# Fitting a nanobody to a DUF2019 protein

The surface covered by this nanobody was largely helical, with exposed nonpolar side chains among polar ones and several adjoining loops. It belonged to a DUF2019 domain-containing protein from Bacteroidota. All structures and binding outcomes described here were computed, not measured.

Target sequence: MTDPIQEYIRLACEHGECILNGDSKKGNKIHKALMKSINQIRKGTSETREAFYQLLNHNNDSVKIWTSTALLATLEREAVLALETIAQNNKDIFSLTASGTLDCWNKGILTHILDWRQSETAD

Starting nanobody: EVQLLESGGGLVQPGGSLRLSCAASGRPISDQTMAWFRQAPGKERELVSEITLSNDTKYADSVKGRFTISRDNSKNTLYLQMNSLKPEDTAVYYCNAVGPSEFYLMNYWGQGTLVTVSS

Structure prediction before any mutation:
């Protein structure tokens, strides 16, 4: 069995490369796999969820963006800080993605983001 | 999904002007943070300018005062007005859109339009 946290990291890194290279077809497939992976981690053990929370501090920008976005409703302050840091760093696709995500969150557009403390009712 | 098509590139003398367009289809650009990137030969793509859902704009330092990003939501089109062009502006220019579809994180790229600034 593959470690779900390591599989998630692999998928998020691969997605980040697709965005950098403009490979939208492969990126969209990985996006769907990432959504499934996040849902499986959410439904996993408390140890798995806690390991996921630590990925807010991961070195890879794509991992940080995916993780902070998934946790916007659960760990809002920490997730917003992670996204703000990326948005302010380099002027690249990851900074744009982070700022766009924050803009959507602040406007209430990201309606499908689950609060992991209450997510069982959203399944 | 969003499809993006850039146009308006070409050959121009230093000091000249060009206006790039990015026609979007599939979804309204009013729901998207939009941006222009460029890629010179042998270099990585770099962010040139972005415009948020609230029409707040940002520019790379190298283009401030010369380039203006705008959008027309009724035509579903993003623009880049490029004035006082320099040879260093030579690149393929790409349109990018970021925002939700059914899910919360999607990036869409156009195919690019070539701008050459040369005597």

Numbering runs sequentially along each chain, without an antibody scheme. Each design was made from the incumbent, the best design up to that point, and compared with it. Substitutions are always in the nanobody, and target residues are identified as such.

## CDR2 and the base of CDR3

The first design carried L53H+N107I. In CDR2, L53 had rested against target D103 and K107, with a backbone hydrogen bond to the former. At the base of CDR3, N107 had touched target I19 and I93 and hydrogen-bonded to target T97. The design ranked worse. H53 kept both neighbours and still bonded to target D103, whereas I107 retained only the nonpolar contacts. The missing bond to target T97 was a plausible cause.

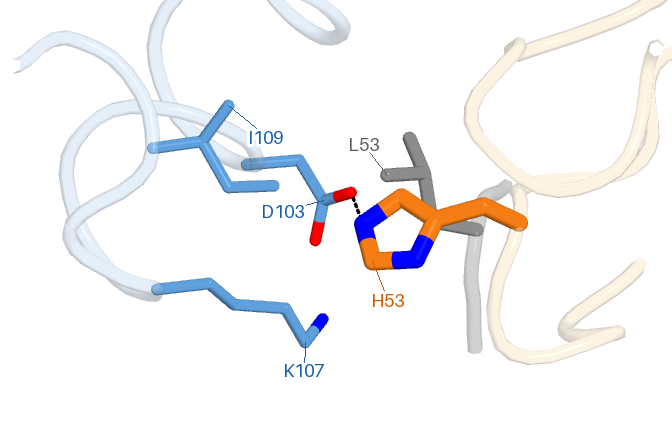
L53H is shown near target D103, K107 and I109, with the old side chain gray, the new one orange and target residues blue. Each close-up shows one of several predicted models, with close polar atoms joined by dashes; the text follows the consensus of the predictions, so the two can differ.

In T52K+S54D+N107Y, the same asparagine changed along with T52, which had grazed target D103, and S54, which had hydrogen-bonded to target K107. The modelled interface deteriorated. K52 settled against target D103, but D54 hardly reached target K107, and Y107 met target H15 and T97 without a hydrogen bond. Either lost bond could have mattered.

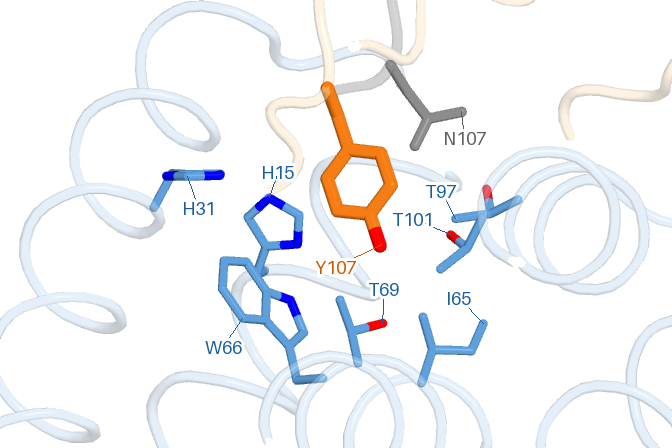
N107Y is shown with target residues including H15, W66 and T97.

## CDR3 across the helices

Y104V+N107L paired another replacement of N107 with removal of a tyrosine that had lain against target M35, W66 and T69. This design was predicted to bind worse. V104 made only glancing contacts, and L107 kept target I19 and I93 but could not bond to target T97. Nonpolar contact alone seemed insufficient at 107, although the position was never varied by itself.

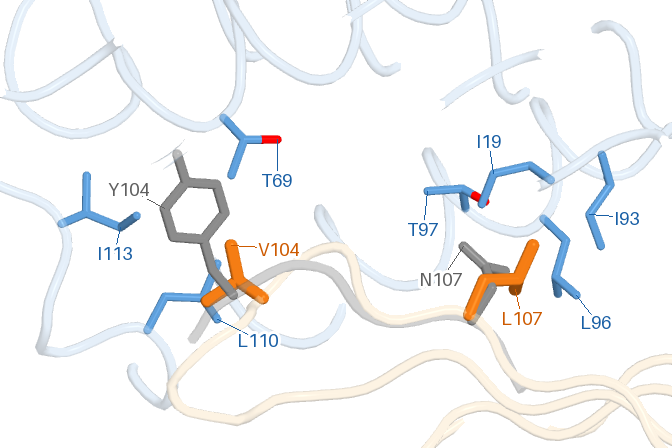
Y104V+N107L is shown with target residues including I19, T69, I93 and T97.

F103Y+L105F altered a phenylalanine that had touched target M35 and a leucine that had only brushed target H31, T97 and T101. The pair was predicted to be neutral, and the starting design remained the incumbent. Y103 added target H31, while F105 formed a backbone hydrogen bond to that histidine and reached target I65, W66, T69 and T97. The contacts did not explain why this extra packing brought no gain.

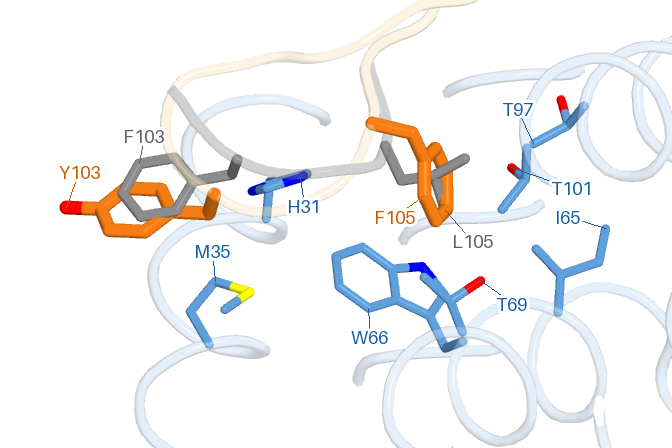
F103Y+L105F appears beside target residues including H31, M35, I65 and W66.

Next came V98G+Y104F+L105M. V98 had sat against target L96 and T97, Y104 had covered the patch around target W66, and L105 had been loosely engaged. The design ranked far worse, and the nanobody could not be placed reliably on the target. Glycine may have removed needed packing and loosened CDR3, but its effect could not be separated from the others.

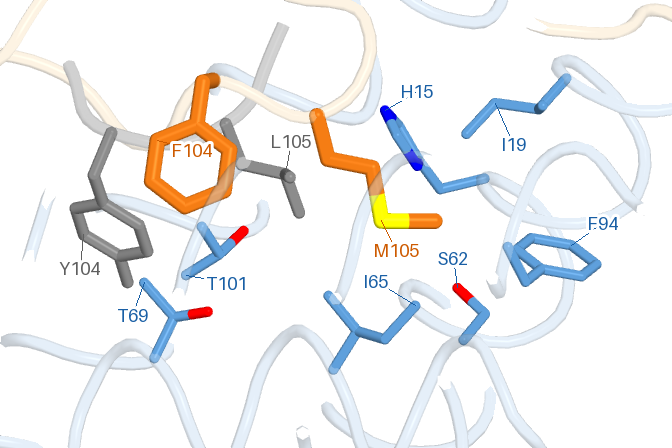
Y104F+L105M is drawn with target residues including H15, I65, T69 and F94.

S54Y+V98L+Y104A replaced the serine bonded to target K107, the valine on target L96 and T97, and the tyrosine on target M35, W66 and T69. The modelled interface improved, and this became the incumbent. Y54 lay against target D103 and K107, L98 extended to target G100, and A104 kept only target W66. L53 lost its backbone hydrogen bond, but both it and L105 gained target C104. A smaller residue at 104 may have let the loop resettle while the larger ones added packing.

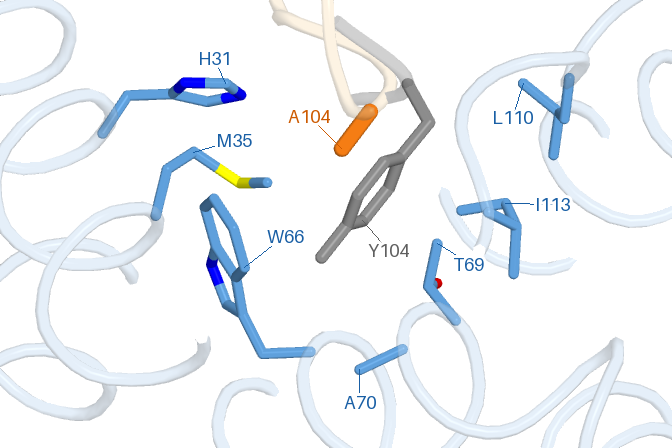
Y104A is shown with target residues including M35, W66 and T69.

L53P+L98D exchanged two leucines, the first in contact with target D103, C104 and K107, the second with target L96, T97 and G100. Predicted binding was far worse, and no dependable arrangement of the complex emerged. Burying a charge beside target L96 would probably be costly, and proline may also have distorted CDR2.

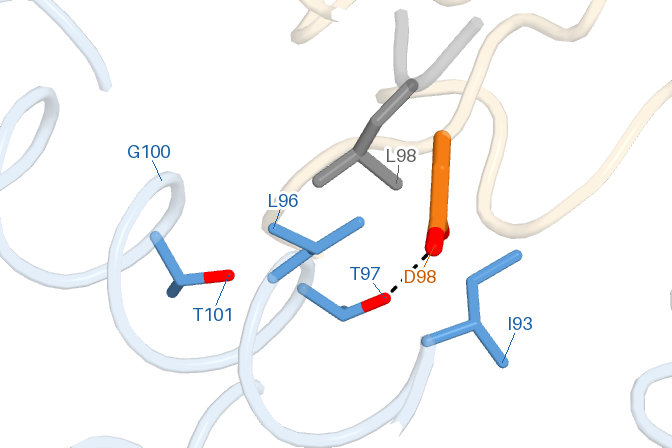
L98D is drawn with target I93, L96, T97, G100 and T101.

Before S101I+N107H, S101 had hydrogen-bonded to target H31, and N107 had touched target I93 while bonding to target T97. The design ranked better, so both substitutions were carried forward. H107 preserved that bond and touched target I19 as well as I93, suggesting that histidine supplied both packing surface and a suitably placed polar atom. I101 only skimmed target H31 and M35, but the backbones of E102 and F103 now hydrogen-bonded to the backbone of target T111, another possible source of the gain.

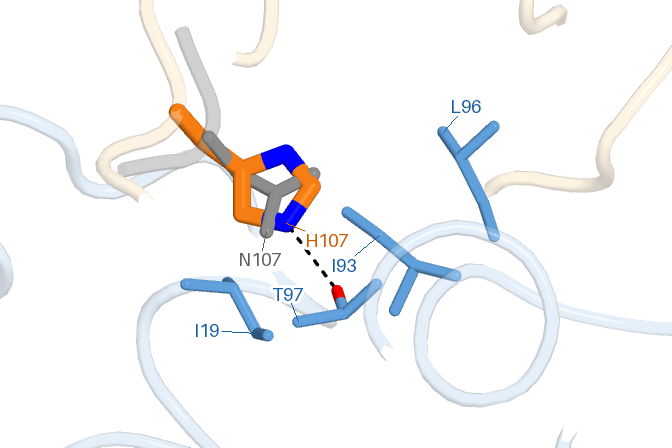
N107H appears with target I19, I93, L96 and T97.

Y54V+L98I replaced the tyrosine on target D103 and K107 and a leucine whose packing was by now confined to target L96. The modelled interface deteriorated sharply. V54 kept only target K107, and I98 still touched target L96. Farther away, E102 lost its bond to target T111 and L105 left target C104. Both new side chains branch close to the backbone, which may have shifted the loops.

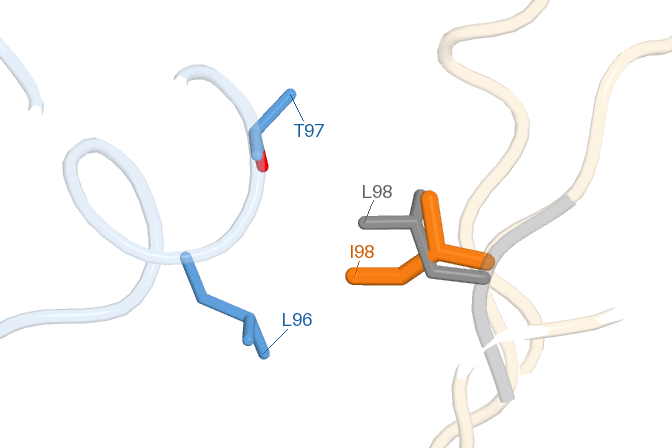
L98I is shown beside target L96 and T97.

## The CDR3 tip and the neighbouring target loop

E102G+M106E removed a glutamate that had touched target M35 and H112 while pairing with the backbone of target T111, and a methionine that had rested on target N28 and H31. The combination was predicted to be beneficial and became the incumbent. G102 kept the pairing and bonded further to target T111, while E106 hydrogen-bonded to target H15. I101 gained packing and a backbone bond to target H31, and F103 reached target H112. Glycine's flexibility may have helped the tip fit, though E106 could also have contributed.

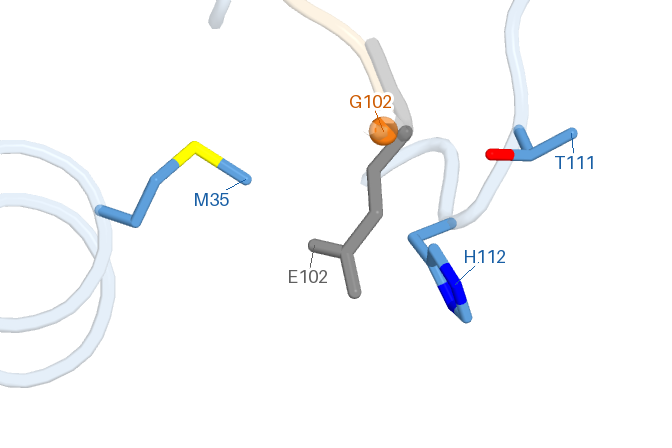
E102G is shown with target M35, T111 and H112.

G102Y+A104R enlarged the glycine bonded to target T111 and the alanine touching target W66. It ranked far worse. Y102 lay against target M35 and H112 without those bonds, R104 met target H31 and W66, and F103 lost target L114. The added bulk probably displaced the tip.

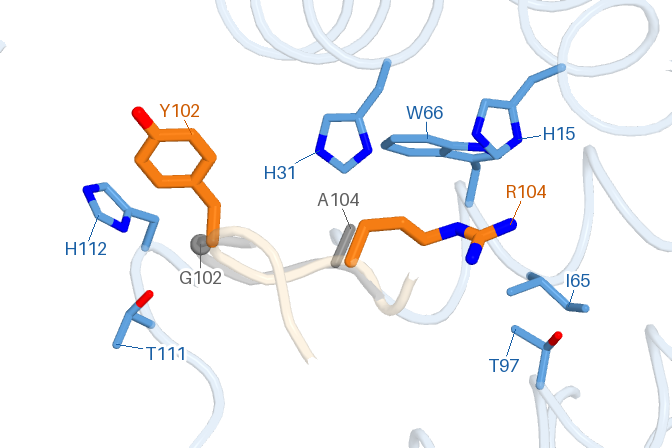
G102Y+A104R appears with target residues including H31, W66, T111 and H112.

In G102D+L105I+H107F, the same glycine changed along with L105, which had contacted target G100, T101 and C104, and H107, which had touched target I19, I93 and L96 and bonded to target T97. The set was predicted to be strongly deleterious. D102 touched only target H112, I105 lay on target W66 and T101, and F107 moved toward target H15, I19 and G22 and their neighbours. Hydrogen bonds to target T97, T111 and H31 disappeared, suggesting that much of CDR3 had slipped.

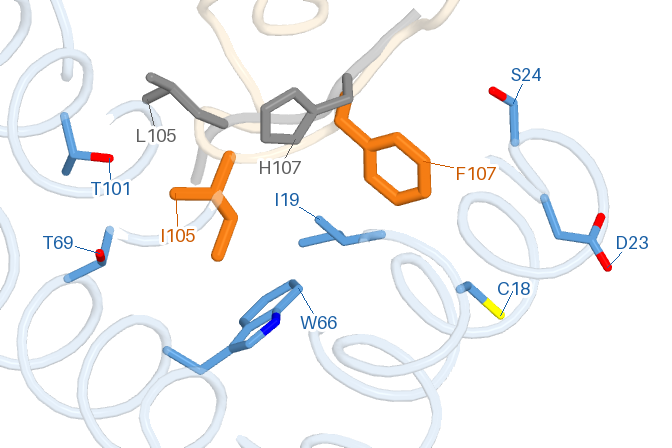
L105I+H107F is drawn with target residues including C18, I19, W66 and T101.

D56I+F103W+A104P involved D56, which had no stable target contact, and A104, which had touched target W66. F103 had occupied a largely nonpolar pocket of target M35, I38, T69, A70, H112, I113 and L114. The design was predicted to bind far worse. I56 remained unengaged, W103 lost target H112 and L114, and P104 added target T69. The backbones at 103 and 104 bonded to target H31, while pairing with target T111 vanished, perhaps because proline constrained the turn.

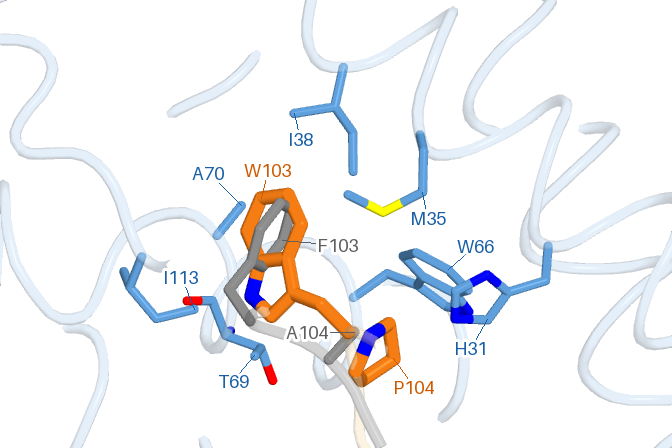
F103W+A104P is shown with target residues including H31, M35, W66 and I113.

## The CDR2 edge and the central contacts

L53F+Y54I changed the leucine on target D103, C104 and K107 and the tyrosine on target D103 and K107. The design ranked worse. F53 added target I109, but I54 scarcely reached target K107, and G102 and F103 lost their backbone pairing with target T111. Changes in CDR2 thus appeared to affect how CDR3 sat.

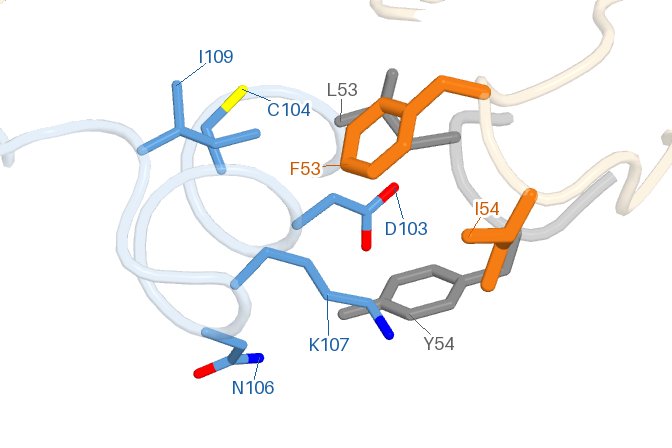
L53F+Y54I appears with target D103, C104, N106, K107 and I109.

Q32I+Y54D+F103W altered a CDR1 glutamine with no lasting contact, the same tyrosine, and the phenylalanine in the pocket. The ranking hardly moved, and the incumbent stayed. I32 was likewise unengaged, D54 formed a salt bridge with target K107, and W103 kept most pocket contacts while adding target W66. These gains may have offset the loss of some L53 packing and of the backbone pairing with target T111.

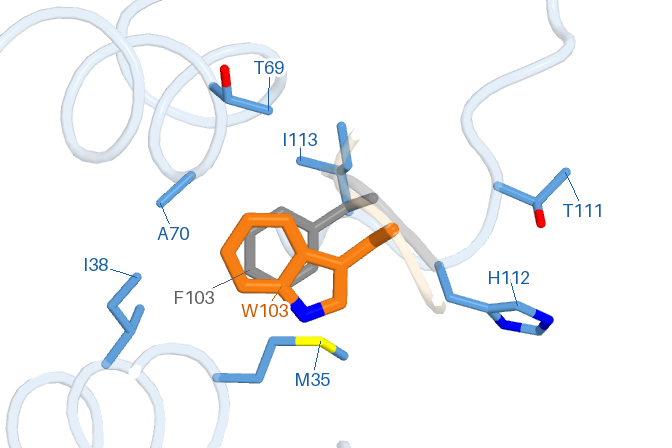
F103W is shown with target residues including M35, I38, T69 and H112.

L98F+L105F put aromatic rings in place of the leucine on target L96 and the leucine on target G100, T101 and C104. The modelled interface deteriorated greatly. F98 added target T97 and G100, and F105 shifted toward target I65, W66 and T69, but the tip lost backbone bonds to target H31 and T111. L105F had been tolerated in an earlier pair, so crowding by F98, or a poorer fit in the altered loop, seemed likely.

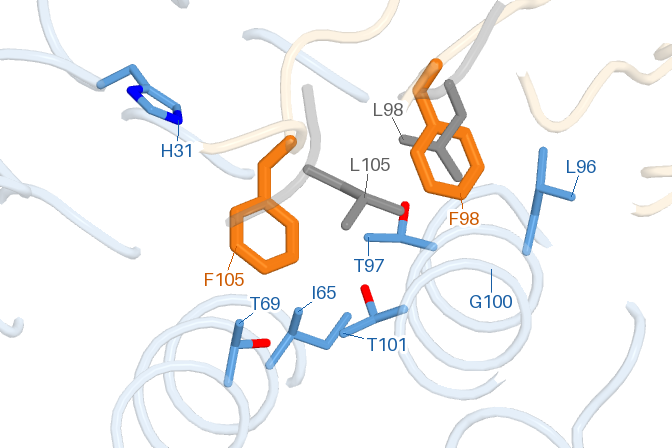
L98F+L105F is drawn with target residues including I65, T69, L96 and G100.

T33S+L98D+I101T changed T33 and L98, both of which had rested on target L96, and I101, which had touched target H31 and bonded to it through the backbone. The design ranked far worse, with no trustworthy placement on the target. Both designs containing D98 ended this way, consistent with a penalty for burying its charge, although neither isolated it.

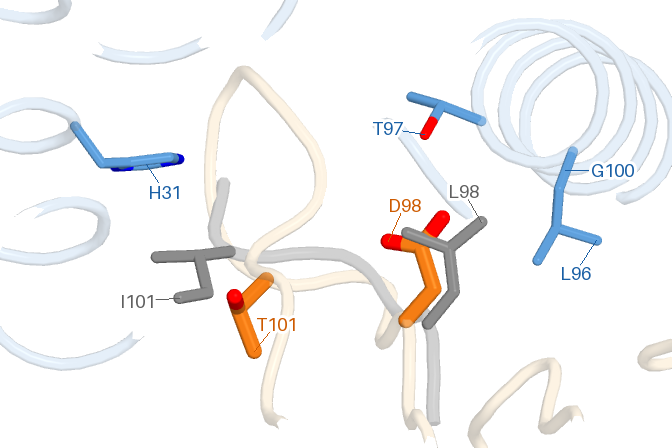
L98D+I101T is shown with target H31, L96, T97 and G100.

## The whole interface

The best design overall carried S54Y+V98L+S101I+E102G+Y104A+M106E+N107H. It ranked far better than the starting nanobody, and its interface was predicted with confidence.

Final nanobody: EVQLLESGGGLVQPGGSLRLSCAASGRPISDQTMAWFRQAPGKERELVSEITLYNDTKYADSVKGRFTISRDNSKNTLYLQMNSLKPEDTAVYYCNALGPIGFALEHYWGQGTLVTVSS

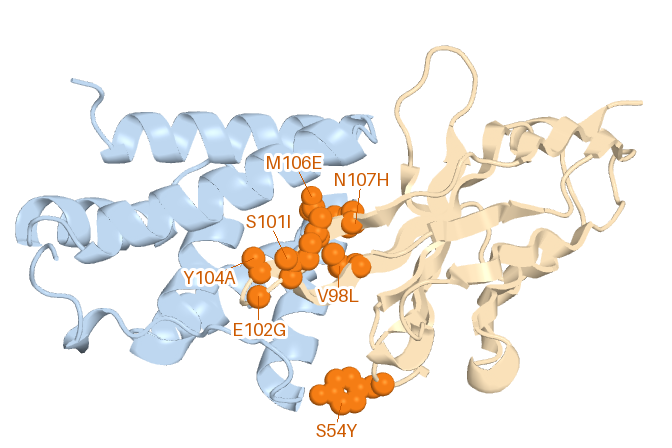
The final complex is shown with the target pale blue, the nanobody pale orange and side chains that differ from the start as orange spheres.

Because substitutions always came in groups, preferences at single positions remain inferences. The predictions favored a nonpolar centre around target I93 and L96, covered by nanobody T33, F37, L98 and W109. Leucine suited 98, whereas designs with glycine, aspartate, isoleucine or phenylalanine there ranked far worse. At 107 they favored histidine, which packed while hydrogen-bonding to target T97, over side chains that gave up that bond.

In CDR2, the predictions favored leucine at 53 and tyrosine at 54 against target D103 and K107. Aspartate at 54 was tolerated in the design where it formed a salt bridge, while valine and isoleucine appeared only in poorer designs.

At the CDR3 tip, they favored an aromatic residue at 103 in the pocket around target M35, flanked by glycine at 102 and alanine at 104. Support came from I101 on target H31, L105 on target C104 and a polar E106 reaching target H15. Backbone pairing with target T111 was usually worth preserving, although one design lost it without penalty. The predictions argued against bulky or rigid neighbours for 103, and against extra side-chain contact that pulled the loop out of place.